# Reviewing an antibody Fv against a Pirellulaceae protein

The binder covered a face of β-strands and neighbouring loops on a carboxypeptidase regulatory-like domain-containing protein from Pirellulaceae. That surface combined exposed aromatic rings with scattered charged side chains. All structures and outcomes here came from computational prediction, not laboratory measurement.

Target sequence: MKTVIPSWIVPALLLLGLTGCGSGNSGTVSGTLTVDGEPSGGYFVYFEPTDGNAEAVGGAVADGSYSLTYGRGSTQIPVGEYRVYVTPTDLIDNVPMPKVKVEADYLNRDKTTLVKKVEAGTNVIDLEIPSRKGK

Starting Fv: VH: QVQLVQSGSELKKPGASVKVSCKASGYTFTDAPMNWVRQAPGQGLEWMGWIKIEHRYRTYAQGFTGRFVFSLDTSVSTAYLQISSLKAEDTAVYYCARMTRIKLSDDFYYRIMEVWGQGTTVTVSS VL: DIQMTQSPSTLSASVGDRVTITCRASQSISTYLAWYQQKPGKAPKLLIYKASNLQSGVPSRFSGSGSGTEFTLTISSLQPDDFATYYCQQNYLGVYTFGQGTKLEIK

Structure prediction before any mutation:
């Protein structure tokens, strides 16, 4: 079985002066996703700004690791506070299925309680999410 | 009853901008991703990317990360494609296409471009 | 990036003929391939999804097969309405790539 990172995640993006004014106001974000302490793939992570009007950033989780992209594939994520939630990869069929289902609130943009800050420079943000109990 | 109705044809000069609209009806606009597809005269279909409307998250195909911007206005269920600094090579028909979900199992769906707008012809000539 | 190559580029055939159009992916896409029909001046119409599933309302003379890197669309007995351009499309890993198209013409 092989894990494949979607090609639309462009490692060469680039970044560059198109992150706009305030490029000192951006950073990179990567980290792990664990469910009850175990690395989990098969999710897509969204970081949605808490201040309303900015676009979400996101990334696929592969082998328990993720990296965020923004806009046209830039890895420069605006500084700020973000609500964080995940979805199963029903849009990306050949990423390994989640072995364990996450608790339902963390699948819901409006119910998630995860809030993370992105600062200038390199951000390593590990996500620890409880599993859904058997119901 | 699901429909995508696009704005009318555009004739533009090089260097100008254009904004193509795609108004959705017959479903909840935020429930399905919207794609943009280009077809130059006499050529094949070229996927430009999509927007996951519920998540406000965009993916642009390689080659479309520059002058092309996807946007939306959820209050009127409308998606937009904006092309800046128009070139003659941007002459094409532009389609919006909505994903349809086909259930595969309890938690999994196959998504496919089933519902298409009628297309918008953009002509760029000096 | 996954490249999709259709063959032939143009196919001439007569009403009643059986025709086959092929599509090759540059890497395995499992069964995540669709077929579309397009007539001049109109938007594409979905025929086949997930390699072999016939879309509702599509005549049963259309069928699809394949997995991995090799896929076929077959029309068992051509009708006048079937003369059009056909596209394959992969949707593996959230990126959608079309083949270059096959124009099916009256012989």
């Amino acid at each position: 079985m092989k894990t494949v990172i979607p090609s639309w995640i462009v490692p060469a993006l680039l970044l560059l002066g198109l992150t706009g004014c305030g490029s000192g106001n951006s950073g990179t974000v990567s980290g792990t996703l664990t469910v009850d302490g175990e690395p989990s793939g098969g999710y897509f992570v969204y970081f949605e700004p808490t201040d309303g009007n900015a676009e979400a950033v996101g990334g696929a989780v592969a082998d328990g690791s993720y990296s965020l992209t923004y806009g046209r594939g830039s890895t420069q994520i605006p500084v700020g506070e973000y609500r964080v939630y995940v979805t199963p990869t029903d849009l990306i069929d050949n990423v390994p299925m989640p072995k364990v289902k996450v608790e339902a609130d963390y699948l819901n943009r409006d119910k998630t309680t995860l809030v993370k800050k992105v600062e200038a420079g390199t951000n390593v943000i590990d996500l620890e999410i409880p599993s859904r109990k058997g119901k | 009853q699901v429909q995508l109705v696009q704005s009318g044809s555009e004739l533009k000069k090089p260097g100008a901008s254009v904004k193509v609209s795609c108004k959705a009806s017959g479903y909840t606009f935020t429930d399905a991703p919207m794609n943009w597809v280009r077809q130059a005269p006499g050529q094949g279909l070229e996927w430009m990317g999509w927007i996951k409307i519920e998540h406000r998250y965009r993916t642009y195909a390689q080659g479309f990360t520059g002058r092309f911007v996807f946007s939306l206005d959820t209050s009127v269920s409308t998606a937009y494609l904006q092309i800046s600094s128009l070139k003659a090579e941007d002459t094409a028909v532009y389609y919006c296409a909505r994903m349809t979900r086909i259930k595969l199992s309890d938690d999994f769906y196959y998504r496919i471009m089933e519902v298409w707008g009628q297309g918008t012809t953009v002509t760029v000539s000096s | 990036d996954i490249q999709m190559t259709q063959s032939p580029s143009t196919l001439s055939a007569s009403v009643g003929d059986r025709v086959t159009i092929t599509c090759r992916a540059s890497q395995s896409i499992s069964t995540y391939l669709a077929w579309y029909q397009q007539k001049p001046g109109k938007a594409p119409k979905l025929l086949i999804y997930k390699a072999s599933n016939l879309q509702s309302g599509v005549p049963s003379r259309f069928s699809g097969s394949g997995s991995g890197t090799e896929f076929t669309l077959t029309i068992s007995s051509l009708q006048p309405d079937d003369f059009a351009t056909y596209y394959c499309q992969q949707n593996y890993l959230g990126v959608y790539t079309f083949g270059q198209g096959t124009k099916l013409e009256i012989k």

Heavy- and light-chain residues carry the prefixes H: and L:, while target residues have none. Numbering is sequential along each chain, rather than following an antibody scheme.

Initially, CDR-H2 lay across the strands around Phe44, Tyr46 and Tyr85, CDR-H3 reached Asp90, Met97 and Lys101, and CDR-L3 met Asn94. Each trial modified the current lead, the best design so far, and was compared with it.

## Trial 1

H:Glu54Gly + H:Tyr57Ser altered CDR-H2, where the glutamate's backbone hydrogen-bonded to Arg109 and the tyrosine rested against Phe44, Tyr46, Val57 and Gly58. The pair was predicted to be strongly deleterious, and no reliable binding mode emerged. Losing the ring or loosening the loop with glycine could each have been responsible.

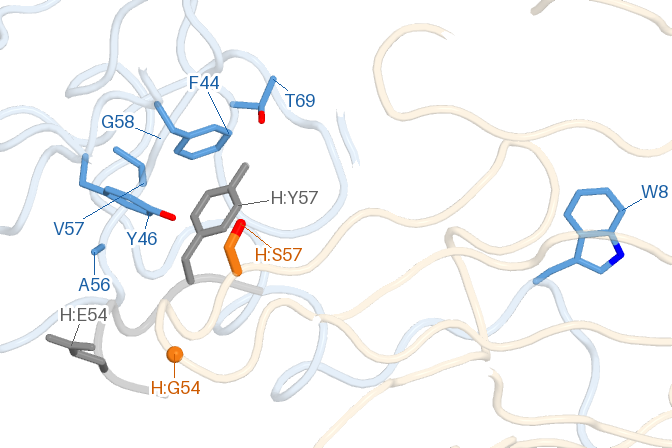
H:Tyr57Ser and H:Glu54Gly near Phe44, Tyr46 and Val57, with old side chains gray, new ones orange and target residues blue. The close-ups each come from a single predicted structure, whose polar contacts are dashed; the text counts only contacts that most of the models share.

## Trial 2

In H:His55Leu + L:Leu93Phe, the outgoing histidine had contacted Tyr46 and Tyr85, hydrogen-bonding to the latter, while the CDR-L3 leucine touched Asn94. The prediction was strongly deleterious. The complex was too uncertain to interpret, leaving the fault unassigned.

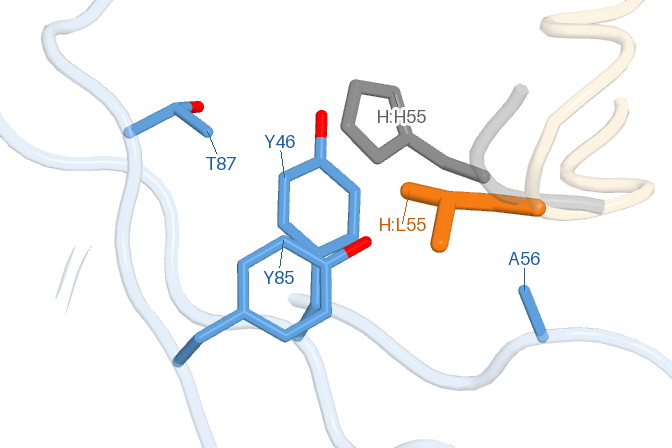
H:His55Leu beside Tyr46, Ala56 and Tyr85.

## Trial 3

H:His55Pro + L:Tyr92Leu replaced the same histidine and a CDR-L3 tyrosine that lay against Asn94 and hydrogen-bonded to it. Together they were predicted to be deleterious. Proline contacted Tyr46, Ala56 and Tyr85, and leucine still touched Asn94, but neither side chain could hydrogen-bond. The binder also shifted, breaking the bonds from H:Lys52 to Tyr46 and H:Glu54 to Arg109. These combined polar losses may explain the decline.

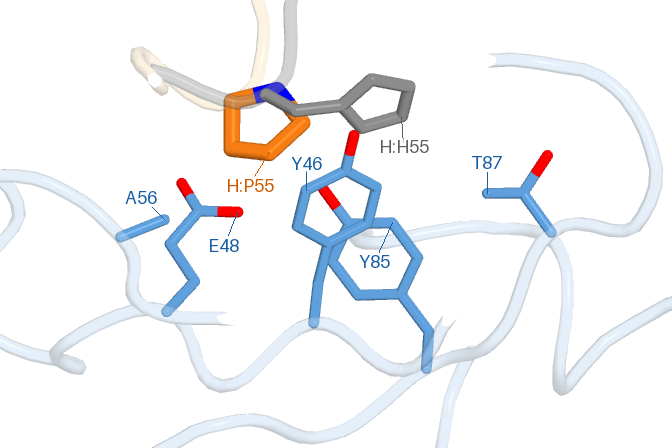
H:His55Pro among Tyr46, Ala56 and Tyr85.

## Trial 4

H:Lys52Ser + H:Arg58Leu removed two positive charges from CDR-H2: a lysine hydrogen-bonded to Tyr46 and an arginine salt-bridged to Glu55. The predicted effect was neutral. Serine only grazed Leu91, while leucine stayed against Glu55. In a shifted pose, L:Tyr92 left Asn94 and H:Arg111 gained a bond to the Asp90 backbone. Neither original polar contact appeared essential.

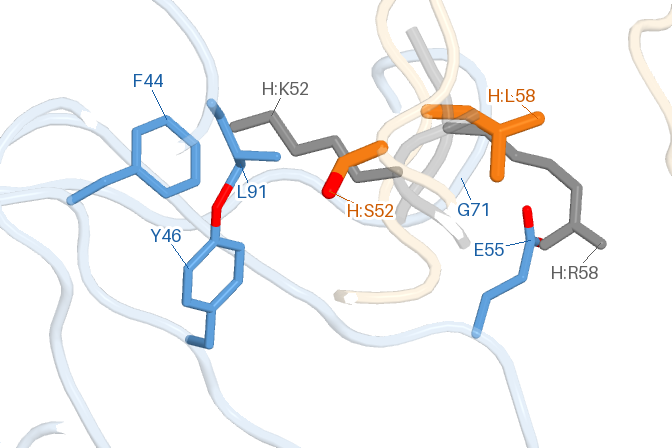
H:Arg58Leu and H:Lys52Ser with Tyr46, Glu55 and Leu91.

## Trial 5

H:Leu104Gly + L:Val95Ile changed residues in CDR-H3 and CDR-L3 that had no consistent target contact. This was predicted to be neutral. Glycine remained uninvolved, while isoleucine reached Trp8. L:Tyr32 gained a bond to the Asp93 backbone and H:Asp107 lost its salt bridge to Lys101, so gains and losses may have cancelled.

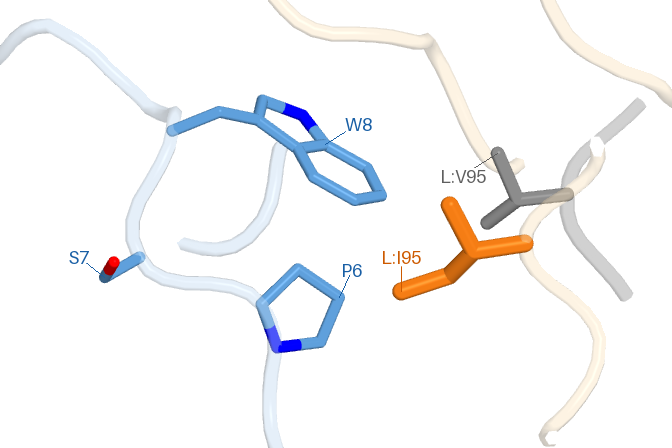
L:Val95Ile near Pro6, Ser7 and Trp8.

## Trial 6

H:Tyr57Trp + H:Tyr109Leu exchanged the ring covering Phe44, Tyr46, Val57 and Gly58, along with a CDR-H3 tyrosine that brushed Asp90. The combination was predicted to be deleterious. Tryptophan gained Ala56 but lost Tyr46, and leucine found no lasting partner. The binder moved, and H:Arg58 stopped packing against Glu55. The larger ring may have fitted the strands poorly, although it was not tested alone.

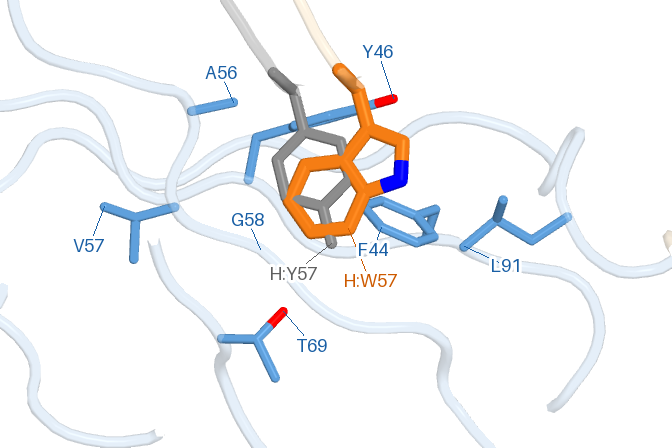
H:Tyr57Trp over Phe44, Tyr46, Ala56 and Val57.

## Trial 7

H:Thr59Ser + H:Asp107Glu + L:Leu93Pro involved an unengaged CDR-H2 threonine, the CDR-H3 aspartate paired with Lys101, and the leucine on Asn94. A neutral effect was predicted. Serine skimmed Gly71, glutamate only brushed Pro88 and Lys101, and proline settled against Leu91. H:Tyr60 also reached Gly71. The Lys101 salt bridge again seemed dispensable.

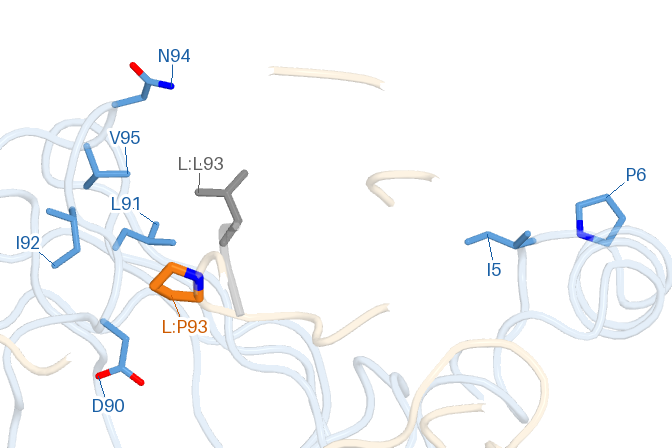
L:Leu93Pro near Leu91, Ile92 and Asn94.

## Trial 8

H:Glu54Asn + H:His55Trp + L:Tyr32Lys changed the glutamate bonded through its backbone to Arg109, the histidine on Tyr46 and Tyr85, and a CDR-L1 tyrosine without regular contacts. The set was predicted to be severely deleterious. No dependable pose was found. Tryptophan might have crowded the two target tyrosines, but either accompanying mutation could have contributed.

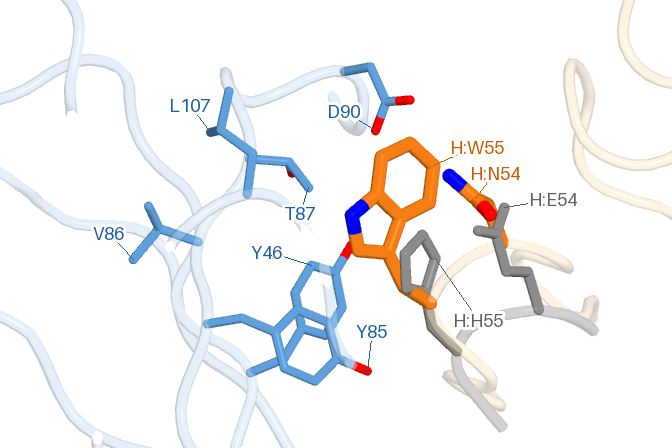
H:His55Trp and H:Glu54Asn near Tyr46, Tyr85 and Thr87.

## Trial 9

H:Asp107Arg + L:Leu93Asn reversed the charge that paired with Lys101 and made the side chain on Asn94 polar. The pair was predicted to be beneficial and became the current lead.

In a shifted pose, arginine lay along Pro96, Met97 and Lys99 and hydrogen-bonded to the Met97 backbone, including a main-chain pairing. Asparagine only grazed Trp8 and Ile92. H:Phe108 gained Pro96, H:Tyr109 gained Met97, and H:Lys52 took over the Asp90 salt bridge from H:Arg111. A closer fit along this loop plausibly outweighed repulsion between the new arginine and Lys99.

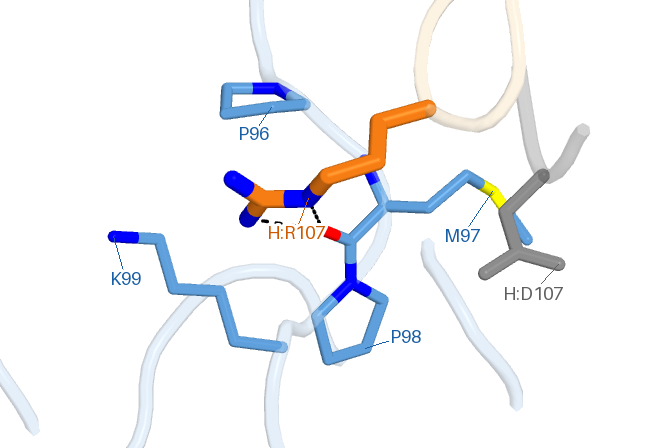
H:Asp107Arg beside Pro96, Met97 and Lys99, with the old binder superposed on the new pose.

## Trial 10

H:Trp50Met + L:Tyr32Ser reduced two aromatic residues: a CDR-H2 tryptophan on Leu91, and a tyrosine now touching Asp93 and Asn94 and bonded to the Asp93 backbone. The change was predicted to be neutral, so the lead stayed. Methionine still covered Leu91 and serine hydrogen-bonded to Asp93, although H:Arg111 no longer packed there. Smaller side chains apparently filled both roles adequately.

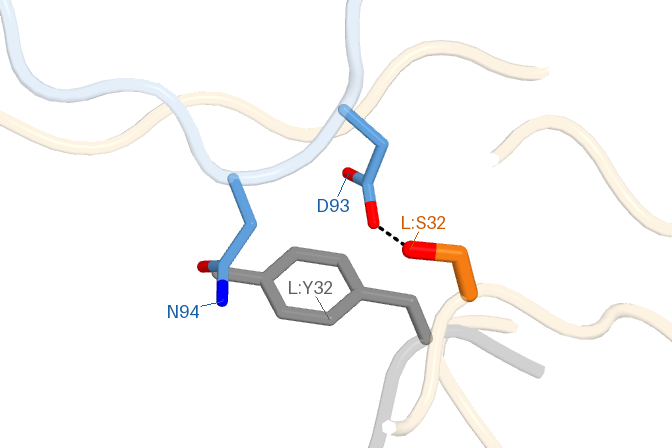
L:Tyr32Ser beside Asp93 and Asn94.

## Trial 11

H:His55Pro + H:Tyr57Phe + H:Ile102Val replaced the histidine on Tyr46 and Tyr85, the strand-covering tyrosine that now also bonded to Thr69, and a CDR-H3 isoleucine without steady contacts. Predicted to be beneficial, all three were carried forward.

Proline contacted Tyr46, Tyr85 and Thr87, phenylalanine added Ala56 and Tyr70 to the ring's contacts, and valine remained uninvolved. New backbone bonds joined H:Tyr60 to Gly71 and L:Asn93 to Tyr70, while the H:Glu54–Arg109 and H:Arg58–Glu55 interactions disappeared. Broader nonpolar packing probably helped. Proline had also appeared in the deleterious trial 3, so its value may have depended on its surroundings.

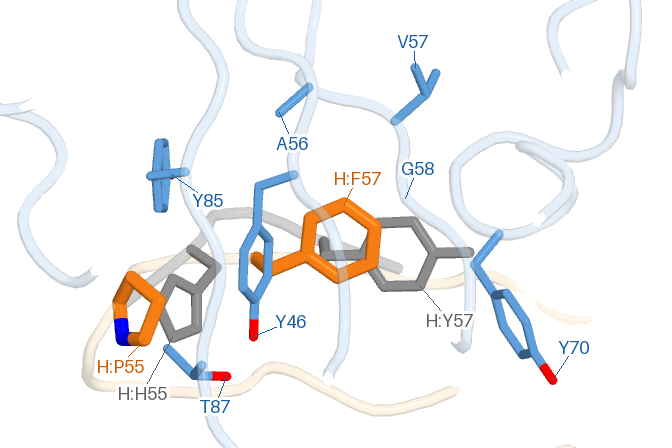
H:Tyr57Phe and H:His55Pro against Tyr46, Tyr70, Tyr85 and Thr87.

## Trial 12

H:Pro33Arg + H:Phe57Leu + H:Phe108Ile changed an unengaged CDR-H1 proline, the ring spanning the strands and Tyr70, and the ring on Pro96. The predicted outcome was strongly deleterious. The Fv could not be placed with confidence. Branched side chains may have covered these surfaces poorly, or arginine may have disturbed CDR-H1.

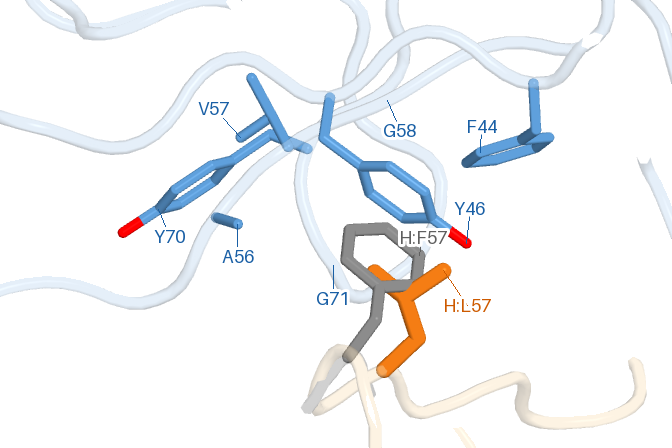
H:Phe57Leu near Phe44, Tyr46 and Tyr70.

## Trial 13

H:Phe57Tyr + L:Asn93Arg restored the hydroxyl on the strand-covering ring and replaced the asparagine whose backbone bonded to Tyr70. This was predicted to be highly deleterious. Tyrosine lost Ala56 and Tyr70, and arginine merely brushed Ile92 and Asp93.

The binder shifted, losing the H:Lys52–Tyr46, H:Pro55–Thr87 and H:Arg107–Pro96 contacts. A restored Glu55 salt bridge and new bonds to Thr89 and Asn94 did not compensate. Earlier leads had accommodated tyrosine, so the arginine or the altered setting may have mattered.

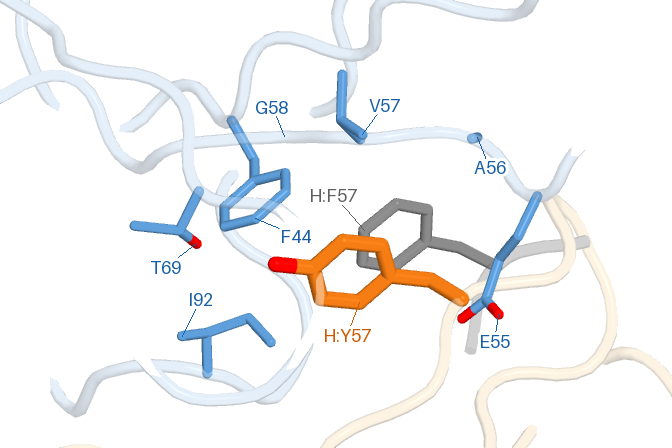
H:Phe57Tyr near Phe44, Ala56, Val57 and Gly58.

## Trial 14

H:Arg107Ile + H:Arg111Ile replaced two CDR-H3 arginines. The first lay along Pro96, Met97 and Lys99; the second touched Asp90, Leu91 and Asp93, bonding to both aspartates and salt-bridging Asp93. The prediction was sharply deleterious. H:Ile107 kept only the main-chain bond to Met97, and H:Ile111 only the Leu91 contact. Isoleucine probably lacked the reach and hydrogen-bond donors that this loop required.

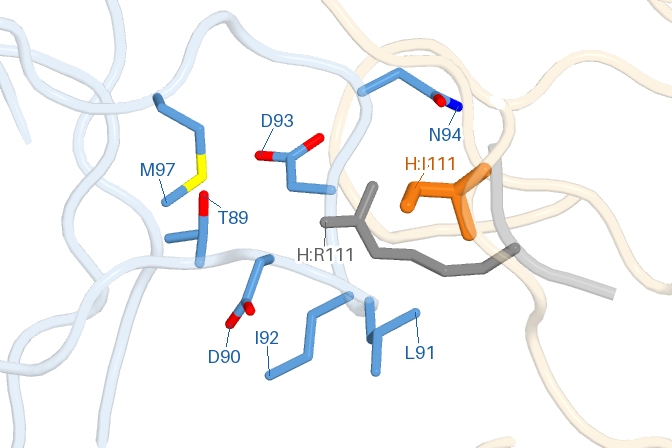
H:Arg111Ile beside Asp90, Leu91 and Asp93.

## Trial 15

H:Met99Ala + L:Val95Ile shortened a CDR-H3 residue without consistent target contacts and enlarged a valine that now grazed Tyr70. The pair was predicted to be beneficial and was kept.

Isoleucine packed against Tyr70, whereas in the neutral trial 5 it had met Trp8. Alanine stayed unengaged but may have helped indirectly. H:Arg111 regained its Asp90 salt bridge while losing packing on Asp90 and Leu91, and H:Lys52 traded its Tyr46 bond for contact with Leu91. Fuller coverage of Tyr70 was a plausible, though unisolated, cause.

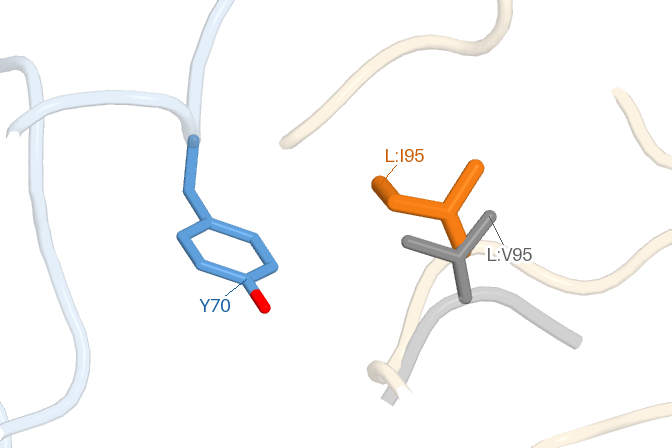
L:Val95Ile against Tyr70.

## The resulting design

The best design came from trial 15 and carried H:His55Pro + H:Tyr57Phe + H:Met99Ala + H:Ile102Val + H:Asp107Arg + L:Leu93Asn + L:Val95Ile. It was predicted to be far better than the start, with a confidently modelled interface.

Final Fv: VH: QVQLVQSGSELKKPGASVKVSCKASGYTFTDAPMNWVRQAPGQGLEWMGWIKIEPRFRTYAQGFTGRFVFSLDTSVSTAYLQISSLKAEDTAVYYCARATRVKLSDRFYYRIMEVWGQGTTVTVSS VL: DIQMTQSPSTLSASVGDRVTITCRASQSISTYLAWYQQKPGKAPKLLIYKASNLQSGVPSRFSGSGSGTEFTLTISSLQPDDFATYYCQQNYNGIYTFGQGTKLEIK

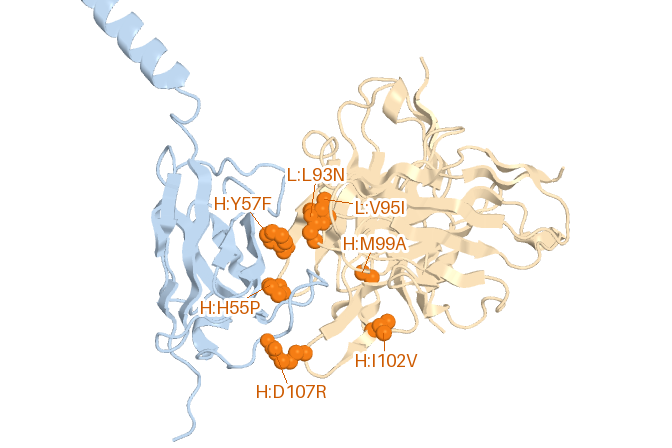
The whole final complex, with the target pale blue, the binder pale orange and side chains that differ from the start as orange spheres.

## What the predictions favored

On the strands, the predictions favored compact nonpolar rings: H:Phe57 across Phe44, Tyr46 and Ala56–Gly58, and H:Pro55 against Tyr46, Tyr85 and Thr87. Tyr70 took packing from H:Phe57 and L:Ile95 and a backbone bond from L:Asn93. The heavy-chain framework held Gly71 and Arg72, largely through backbone bonds.

The loop from Asp90 to Lys99 suited long, basic side chains supported by aromatics. H:Lys52 and H:Arg111 paired with Asp90, while H:Arg107 followed the Met97 backbone beside H:Phe108 and H:Tyr109. L:Tyr32 and L:Tyr92 met Asp93 and Asn94. Salt bridges to Glu55 and Lys101 appeared expendable, and H:Trp50 and L:Tyr32 tolerated smaller replacements.

The predictions disfavored designs with serine, leucine or tryptophan at H:57, leucine or tryptophan at H:55, substitutions at H:54, arginine at L:93, or isoleucine at both H:107 and H:111. Every trial combined mutations, so these preferences were inferred from combinations rather than established for single residues.